Engineer: The target is an ABM domain-containing protein from Venturiales: MSLDPNSLVYVVAQLKVAPGKLDEVLGGFTEMASKVEAGEPGCLSYQYFYNEKDGELAVFEIYKDMAAVEAHRNSEHFKEATGARSEGLFTEPPKFSILQRKGGFRRF

The starting nanobody, numbered sequentially like the target, is: QVQLQESGGGLVQPGGSLRLSCAASGDISNILVGGWYRQSPGKQRELVATITSGGTTSHVYSVKGRFTISRENAKNAWYLQMNSLKPEDTGVYYCHAMLQWLPESWGQGTQVTVSS

Computed backbone of the complex, before any changes:
Amino acid sequence: MSLDPNSLVYVVAQLKVAPGKLDEVLGGFTEMASKVEAGEPGCLSYQYFYNEKDGELAVFEIYKDMAAVEAHRNSEHFKEATGARSEGLFTEPPKFSILQRKGGFRRF
Amino acid sequence: QVQLQESGGGLVQPGGSLRLSCAASGDISNILVGGWYRQSPGKQRELVATITSGGTTSHVYSVKGRFTISRENAKNAWYLQMNSLKPEDTGVYYCHAMLQWLPESWGQGTQVTVSS
């Protein structure tokens, strides 16, 4: 039985990548995505995207519920990524939005 | 930084009610989610309820229908109304703030004891 899309929790993060730091940032997200996939069964999707014109990295995340969001935020891999290792990688504080689905479709 | 102060805990009989309050101060614009956790003796701290800055609420199954989280933006506060309390609800209740990119923030905890 598939989960009800309207009961899921959606997160969008926006990060402004500092000049010259893209490869390091992408390496960090490769590691993050691998750990989330392996250790967080409540995270249903974790994808990241980059807009070269604006230097903006966007992350789209889907969780089964708020407990899963809390588990992600309390994980060692999240704390490590948002700690000292993130210094100098971004030009402004990252912005997170916690969203409720209001409509639309997905063919996949 | 964000500081959180709980109030409203205490001793109550089964079937009774309590209202917990959490007041936030400091860099409150960074609060993404306000919430309540609890820790029963011998157990790990567990999520009870959350409320987003936009007012969307979530409650874990064991308290659904009995507990209600609410928010008062003018006071930078959120509340947990606990009705129909059971001995199993006994524990230390912590208010919690999920912040944008900063370490999360916790209150010091308030004791709730449900016994006859």

Analyst: All structures and mutation effects here are inferred from computed predictions, not measured.

Engineer: Should I expect the binder mutations T50M, Q100F and E104W to boost binding?

Analyst: No, expect a steep decline. Binder Q100 hydrogen-bonds to target R73 through its backbone, and also to the backbone of target F96, while binder T50 and E104 only graze the target. The variant has no reliable placement. Phenylalanine's side chain cannot hydrogen-bond, which may contribute.

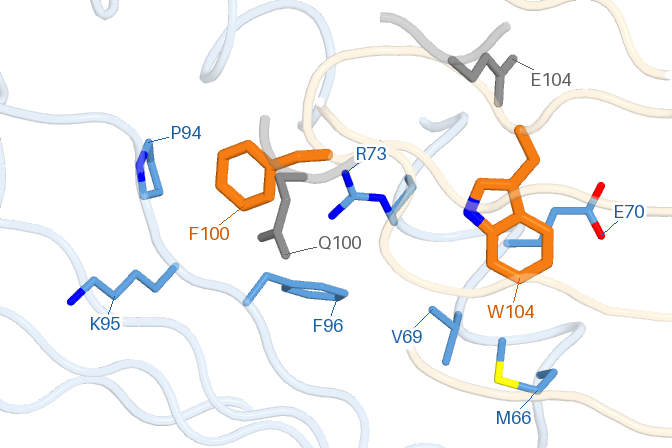
Q100F and E104W near target E70, R73 and F96, with old side chains gray, new ones orange and target residues blue. The close-ups each come from a single predicted structure, whose polar contacts are dashed; some don't hold up in repeat predictions, and the text doesn't count them.

Engineer: What would you anticipate from L32N with T52D?

Analyst: A large predicted decline. Binder L32 rests against target F96 and I98, and binder T52 brushes that same isoleucine. The new contacts are uncertain, but an amide and a negative charge probably suit this hydrophobic patch poorly.

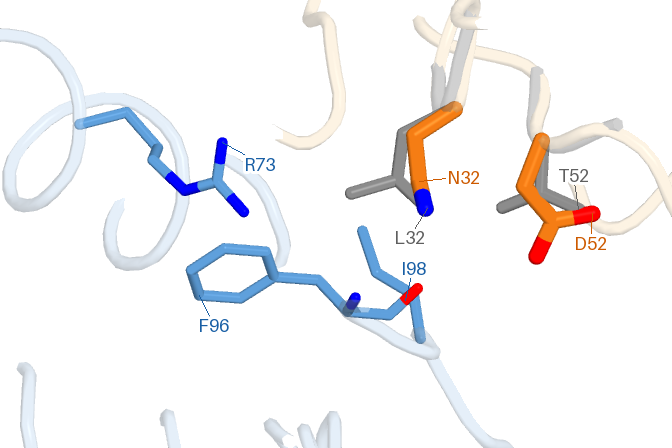
L32N and T52D, overlaid on the earlier pose, beside target F96 and I98.

Engineer: Does T56I with L99G undermine the working design?

Analyst: Yes, predicted binding falls sharply. Binder T56 lies against target Q100, and binder L99's backbone hydrogen-bonds to target R73. Glycine could still make that bond, but may loosen the CDR3 loop. The variant's position is too uncertain to tell.

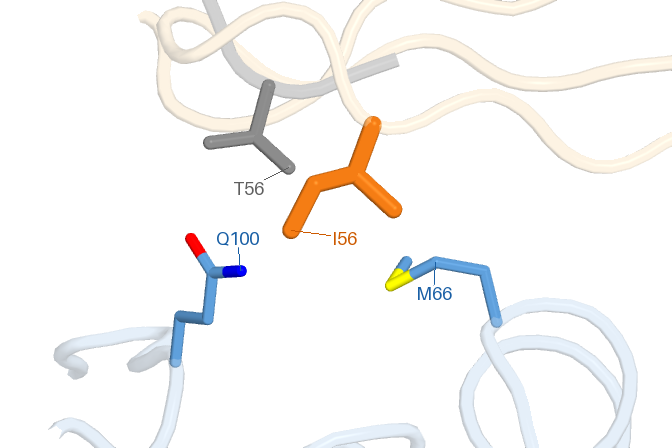
T56I with target M66 and Q100.

Engineer: How does binding shift, if at all, with T50I and T52A?

Analyst: It is predicted to shift far downward, with no dependable pose. Binder T50 only skims target M66 and E70, and binder T52 skims target I98. Both lose a hydroxyl, but such faint contacts don't explain the drop.

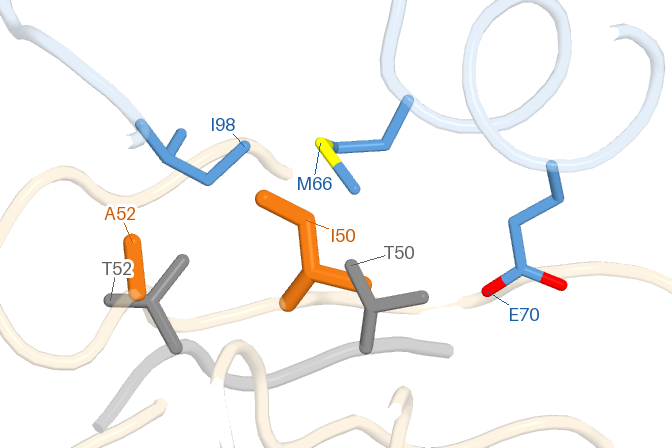
T50I and T52A near target M66, E70 and I98.

Engineer: What is the expected outcome of L32N, T50K and S58P?

Analyst: Probably much weaker binding. This trial disturbs binder L32, against target F96 and I98, and binder S58, against target M66, while adding a charge near that methionine. No clear arrangement emerges, and any of the mutations could be responsible.

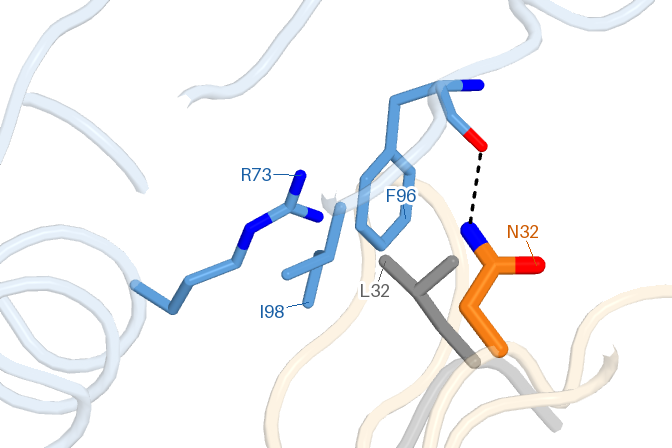
L32N beside target R73, F96 and I98.

Engineer: Assess whether M98Y, Q100D and W101F damage binding.

Analyst: They do, severely, in the prediction. Binder M98 sits against target V69, E70 and R73, and binder W101 against target L15, T82, P94 and F96. The replacements cannot be placed with confidence, though aspartate may be too short to keep binder Q100's bond to the target F96 backbone.

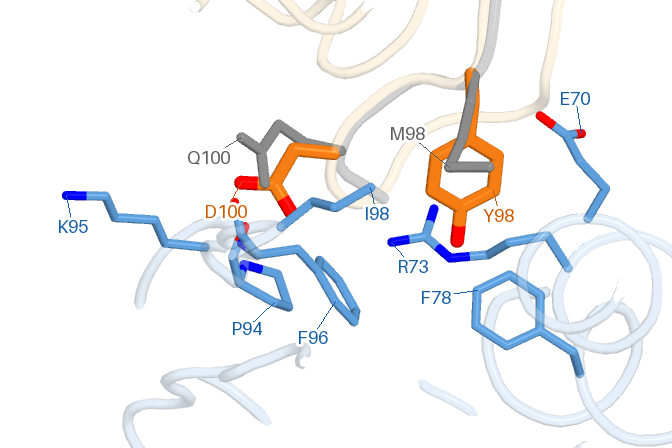
M98Y and Q100D, overlaid on the earlier pose, near target E70, R73 and F96.

Engineer: Should I expect a boost from H96R, W101F and E104L?

Analyst: No, expect a decline. Binder H96 and E104 lightly touch target E70 and N74, respectively, so binder W101 has the most packing to lose. A smaller ring might cover less surface, but the variant's pose is unsettled. The starting sequence remains the working design.

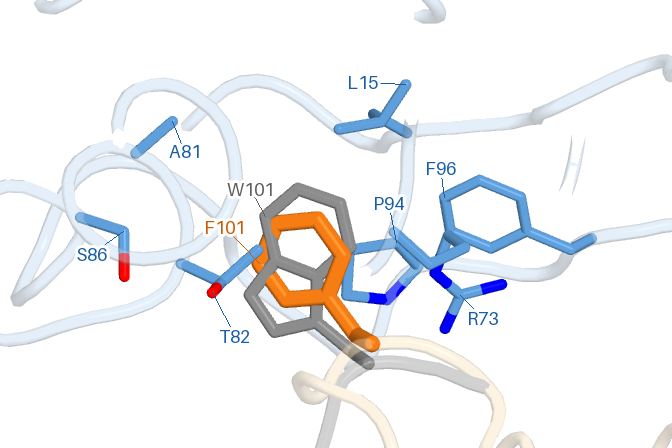
W101F with target L15, T82, P94 and F96.

Engineer: What would you anticipate from W101R with L102P?

Analyst: A predicted improvement, and both mutations enter the working design. Binder R101 trades tryptophan's broad contacts for packing against target P93. Binder P102 meets target F78 and T82, whereas leucine had no steady partner. Binder E104 gains a salt bridge to target R73, while binder L32 leaves target I98. Proline may stiffen CDR3 in a useful shape, though neither mutation is tested alone.

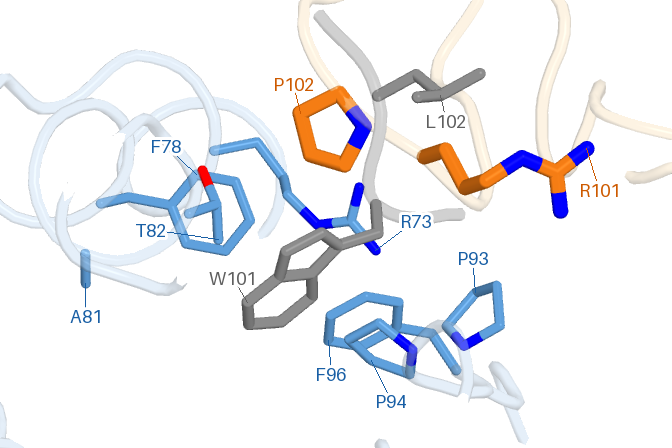
W101R and L102P near target F78, T82 and P93.

Engineer: Does M98F with E104S undermine that design?

Analyst: No, predicted binding improves, and both carry forward. Binder F98 keeps methionine's contacts with target V69 and R73, gives up E70, and reaches M66, F96 and I98. Its ring appears to bridge hydrophobic faces of the target's helix and strand. Binder S104 exchanges the salt bridge for a hydrogen bond to target E70.

That glutamate also gains a hydrogen bond from binder H96, while losing contact with binder Y37 and L47. Binder L47 now meets target D65, and binder Q100's backbone regains its bond to target R73. Either mutation, or both, could drive the gain.

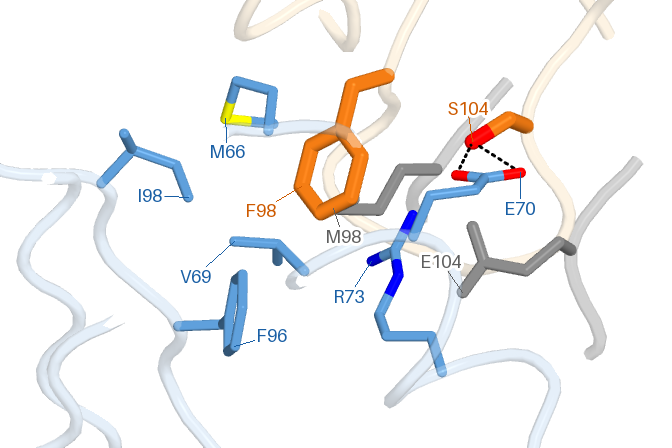
M98F and E104S among target M66, V69, E70, R73, F96 and I98.

Engineer: How does binding shift with T56G and S104I?

Analyst: Far downward, as modelled, leaving no trustworthy pose. Isoleucine lacks the hydroxyl that binder S104 offers target E70, and glycine removes the side chain that binder T56 rests on target Q100. Both losses plausibly matter.

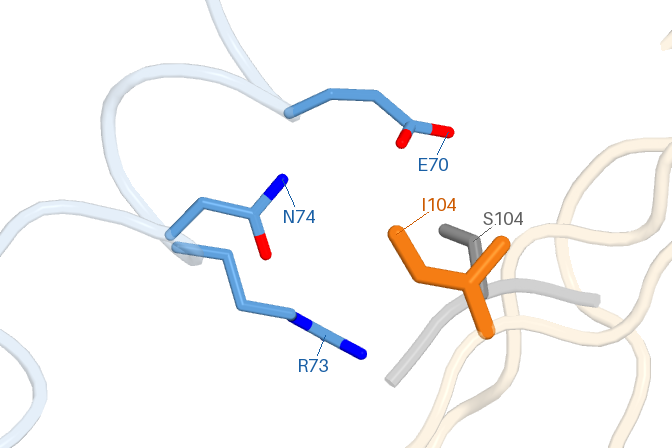
S104I beside target E70, R73 and N74.

Engineer: What is the expected outcome of H96G with F98L?

Analyst: Probably greatly diminished binding. Glycine drops the binder histidine that bonds to target E70, and leucine may be too small to span the target's helix and strand as binder F98 does. That is inference from the old contacts, since the new ones are unresolved.

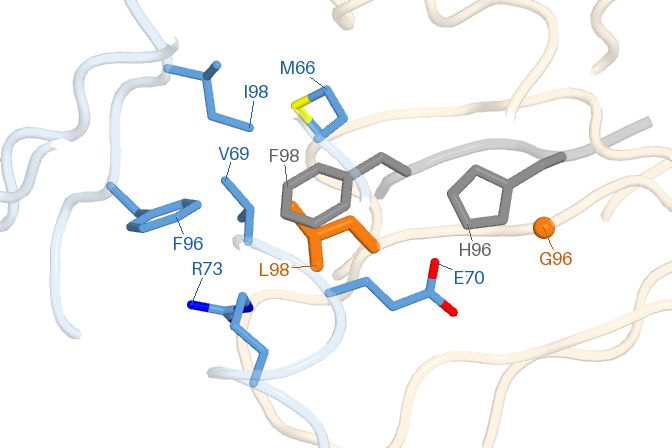
F98L and H96G near target M66, E70 and F96.

Engineer: Assess whether L99T with S104R damages binding.

Analyst: It does; predicted binding suffers badly. Binder L99 holds target R73 through its backbone, which threonine's branching might distort. Arginine at binder position 104 could pair with target E70, serine's partner, but might instead crowd or repel target R73. No firm pose settles this.

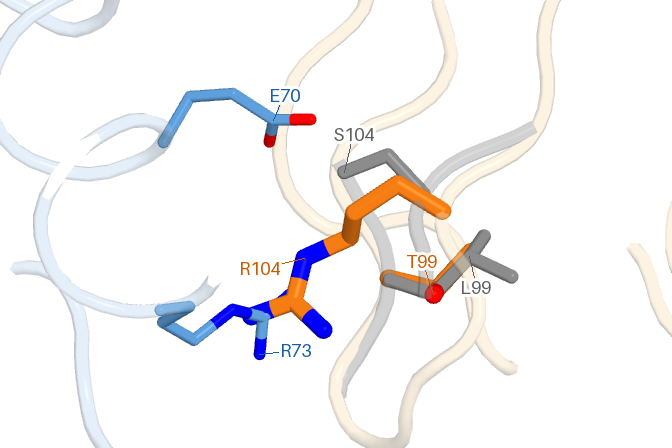
S104R and L99T, overlaid on the earlier pose, with target E70 and R73.

Engineer: Should I expect V33I with F98Y to boost binding?

Analyst: No, expect a large decline. Binder V33 and F98 both lean on target M66 and I98. An added methyl and hydroxyl may overfill that shared space, and burying an unpaired hydroxyl is costly. The variant's own contacts remain unclear.

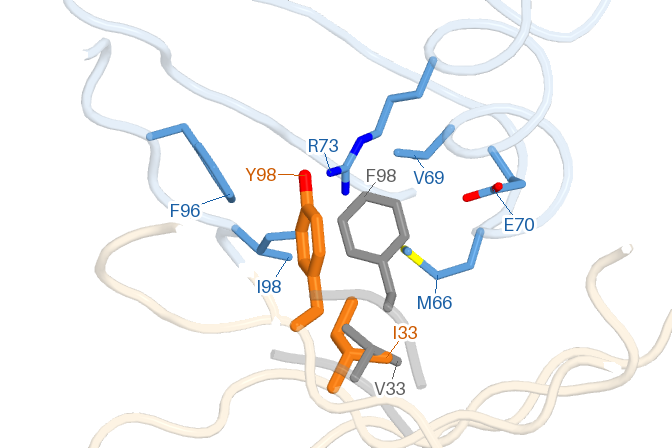
F98Y and V33I near target M66, F96 and I98.

Engineer: What would you anticipate from T52L, S58N and Q100R?

Analyst: Stronger predicted binding, so all three join the working design. Binder R100 preserves glutamine's hydrogen bonds to target R73 and the target F96 backbone. Binder L52 grazes target I98, where threonine grazed target Q100. Binder N58 just reaches target S7, where serine had by now no steady contact. These small differences don't explain the gain.

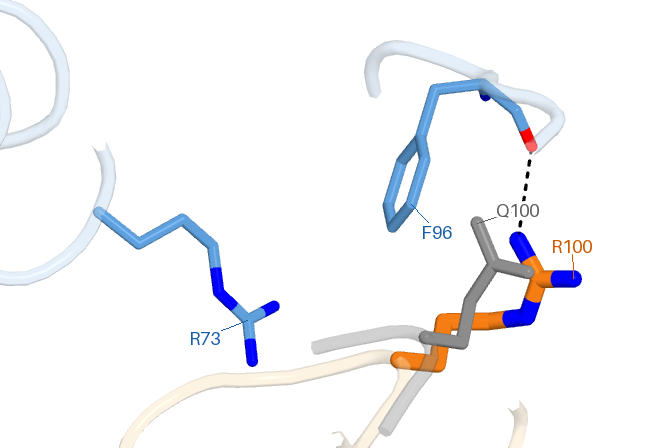
Q100R beside target R73 and F96.

Engineer: Do L99E, R100G and R101L undermine the working design?

Analyst: Yes, heavily, according to the prediction. Binder L99 and R100 bond to target R73 through their backbones, while binder R101 merely brushes it. The variant finds no convincing placement. Glycine removes the side chain reaching the target F96 backbone and may make this stretch too flexible.

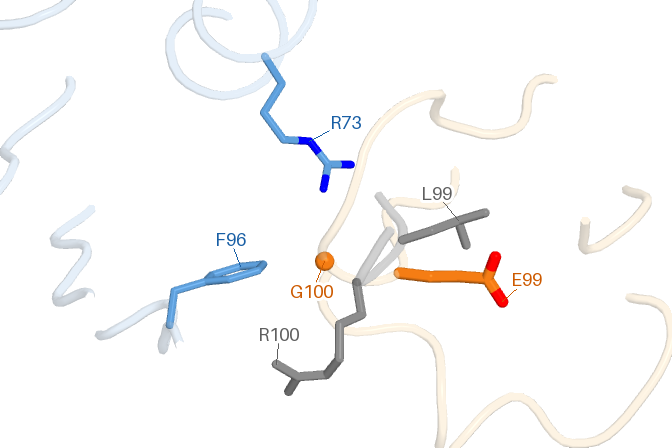
R100G and L99E, overlaid on the earlier pose, near target R73 and F96.

Engineer: How does binding shift with F98L and P102L?

Analyst: Sharply downward in the prediction, with the new contacts uncertain. The binder loses both the F98 ring and P102, which now rests against target R73. Both trials containing F98L fare badly, suggesting the ring matters, although neither isolates it.

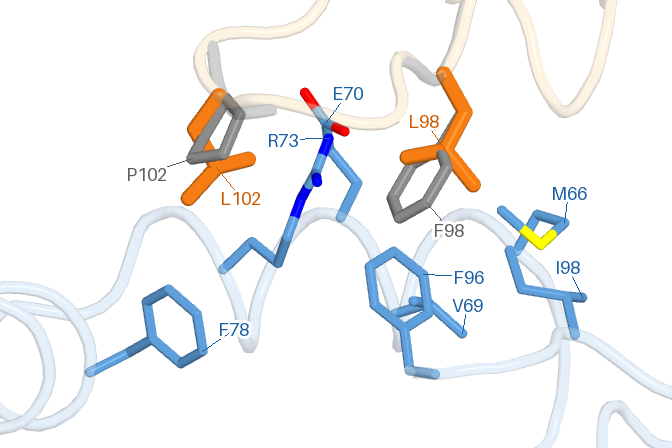
F98L and P102L among target M66, R73, F78 and F96.

Engineer: Which design comes out best, and what does this target want?

Analyst: The best carries T52L, S58N, M98F, Q100R, W101R, L102P and E104S. It is predicted to bind far better than the start, with moderate confidence in its interface: QVQLQESGGGLVQPGGSLRLSCAASGDISNILVGGWYRQSPGKQRELVATILSGGTTNHVYSVKGRFTISRENAKNAWYLQMNSLKPEDTGVYYCHAFLRRPPSSWGQGTQVTVSS

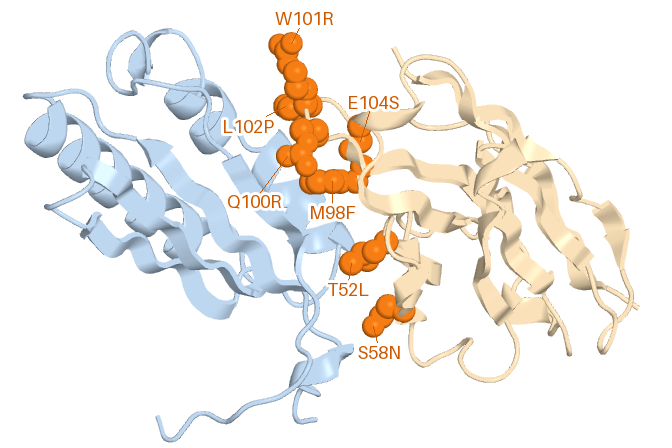
The final complex, target pale blue and binder pale orange, with side chains that differ from the start as orange spheres.

Analyst: The predictions favor an interface led by CDR3. Phenylalanine at binder position 98 covers target M66, V69, R73, F96 and I98, flanked by the binder's hydrophobic L32 and V33. The backbone at binder positions 99 and 100 holds target R73, with proline at 102 packed alongside. A long hydrogen-bond donor at binder position 100 reaches the target F96 backbone, and the binder's polar H96 and S104 engage target E70. Around these, binder Y37 and L47 meet target A67, binder T50 meets target M66, and binder T56 meets target Q100.

The predictions disfavor binders with leucine or tyrosine at 98, asparagine at 32, bulky replacements at 104, or glycine at 56, 96, 99 or 100. Every trial combines mutations, so each preference at a single position remains an inference.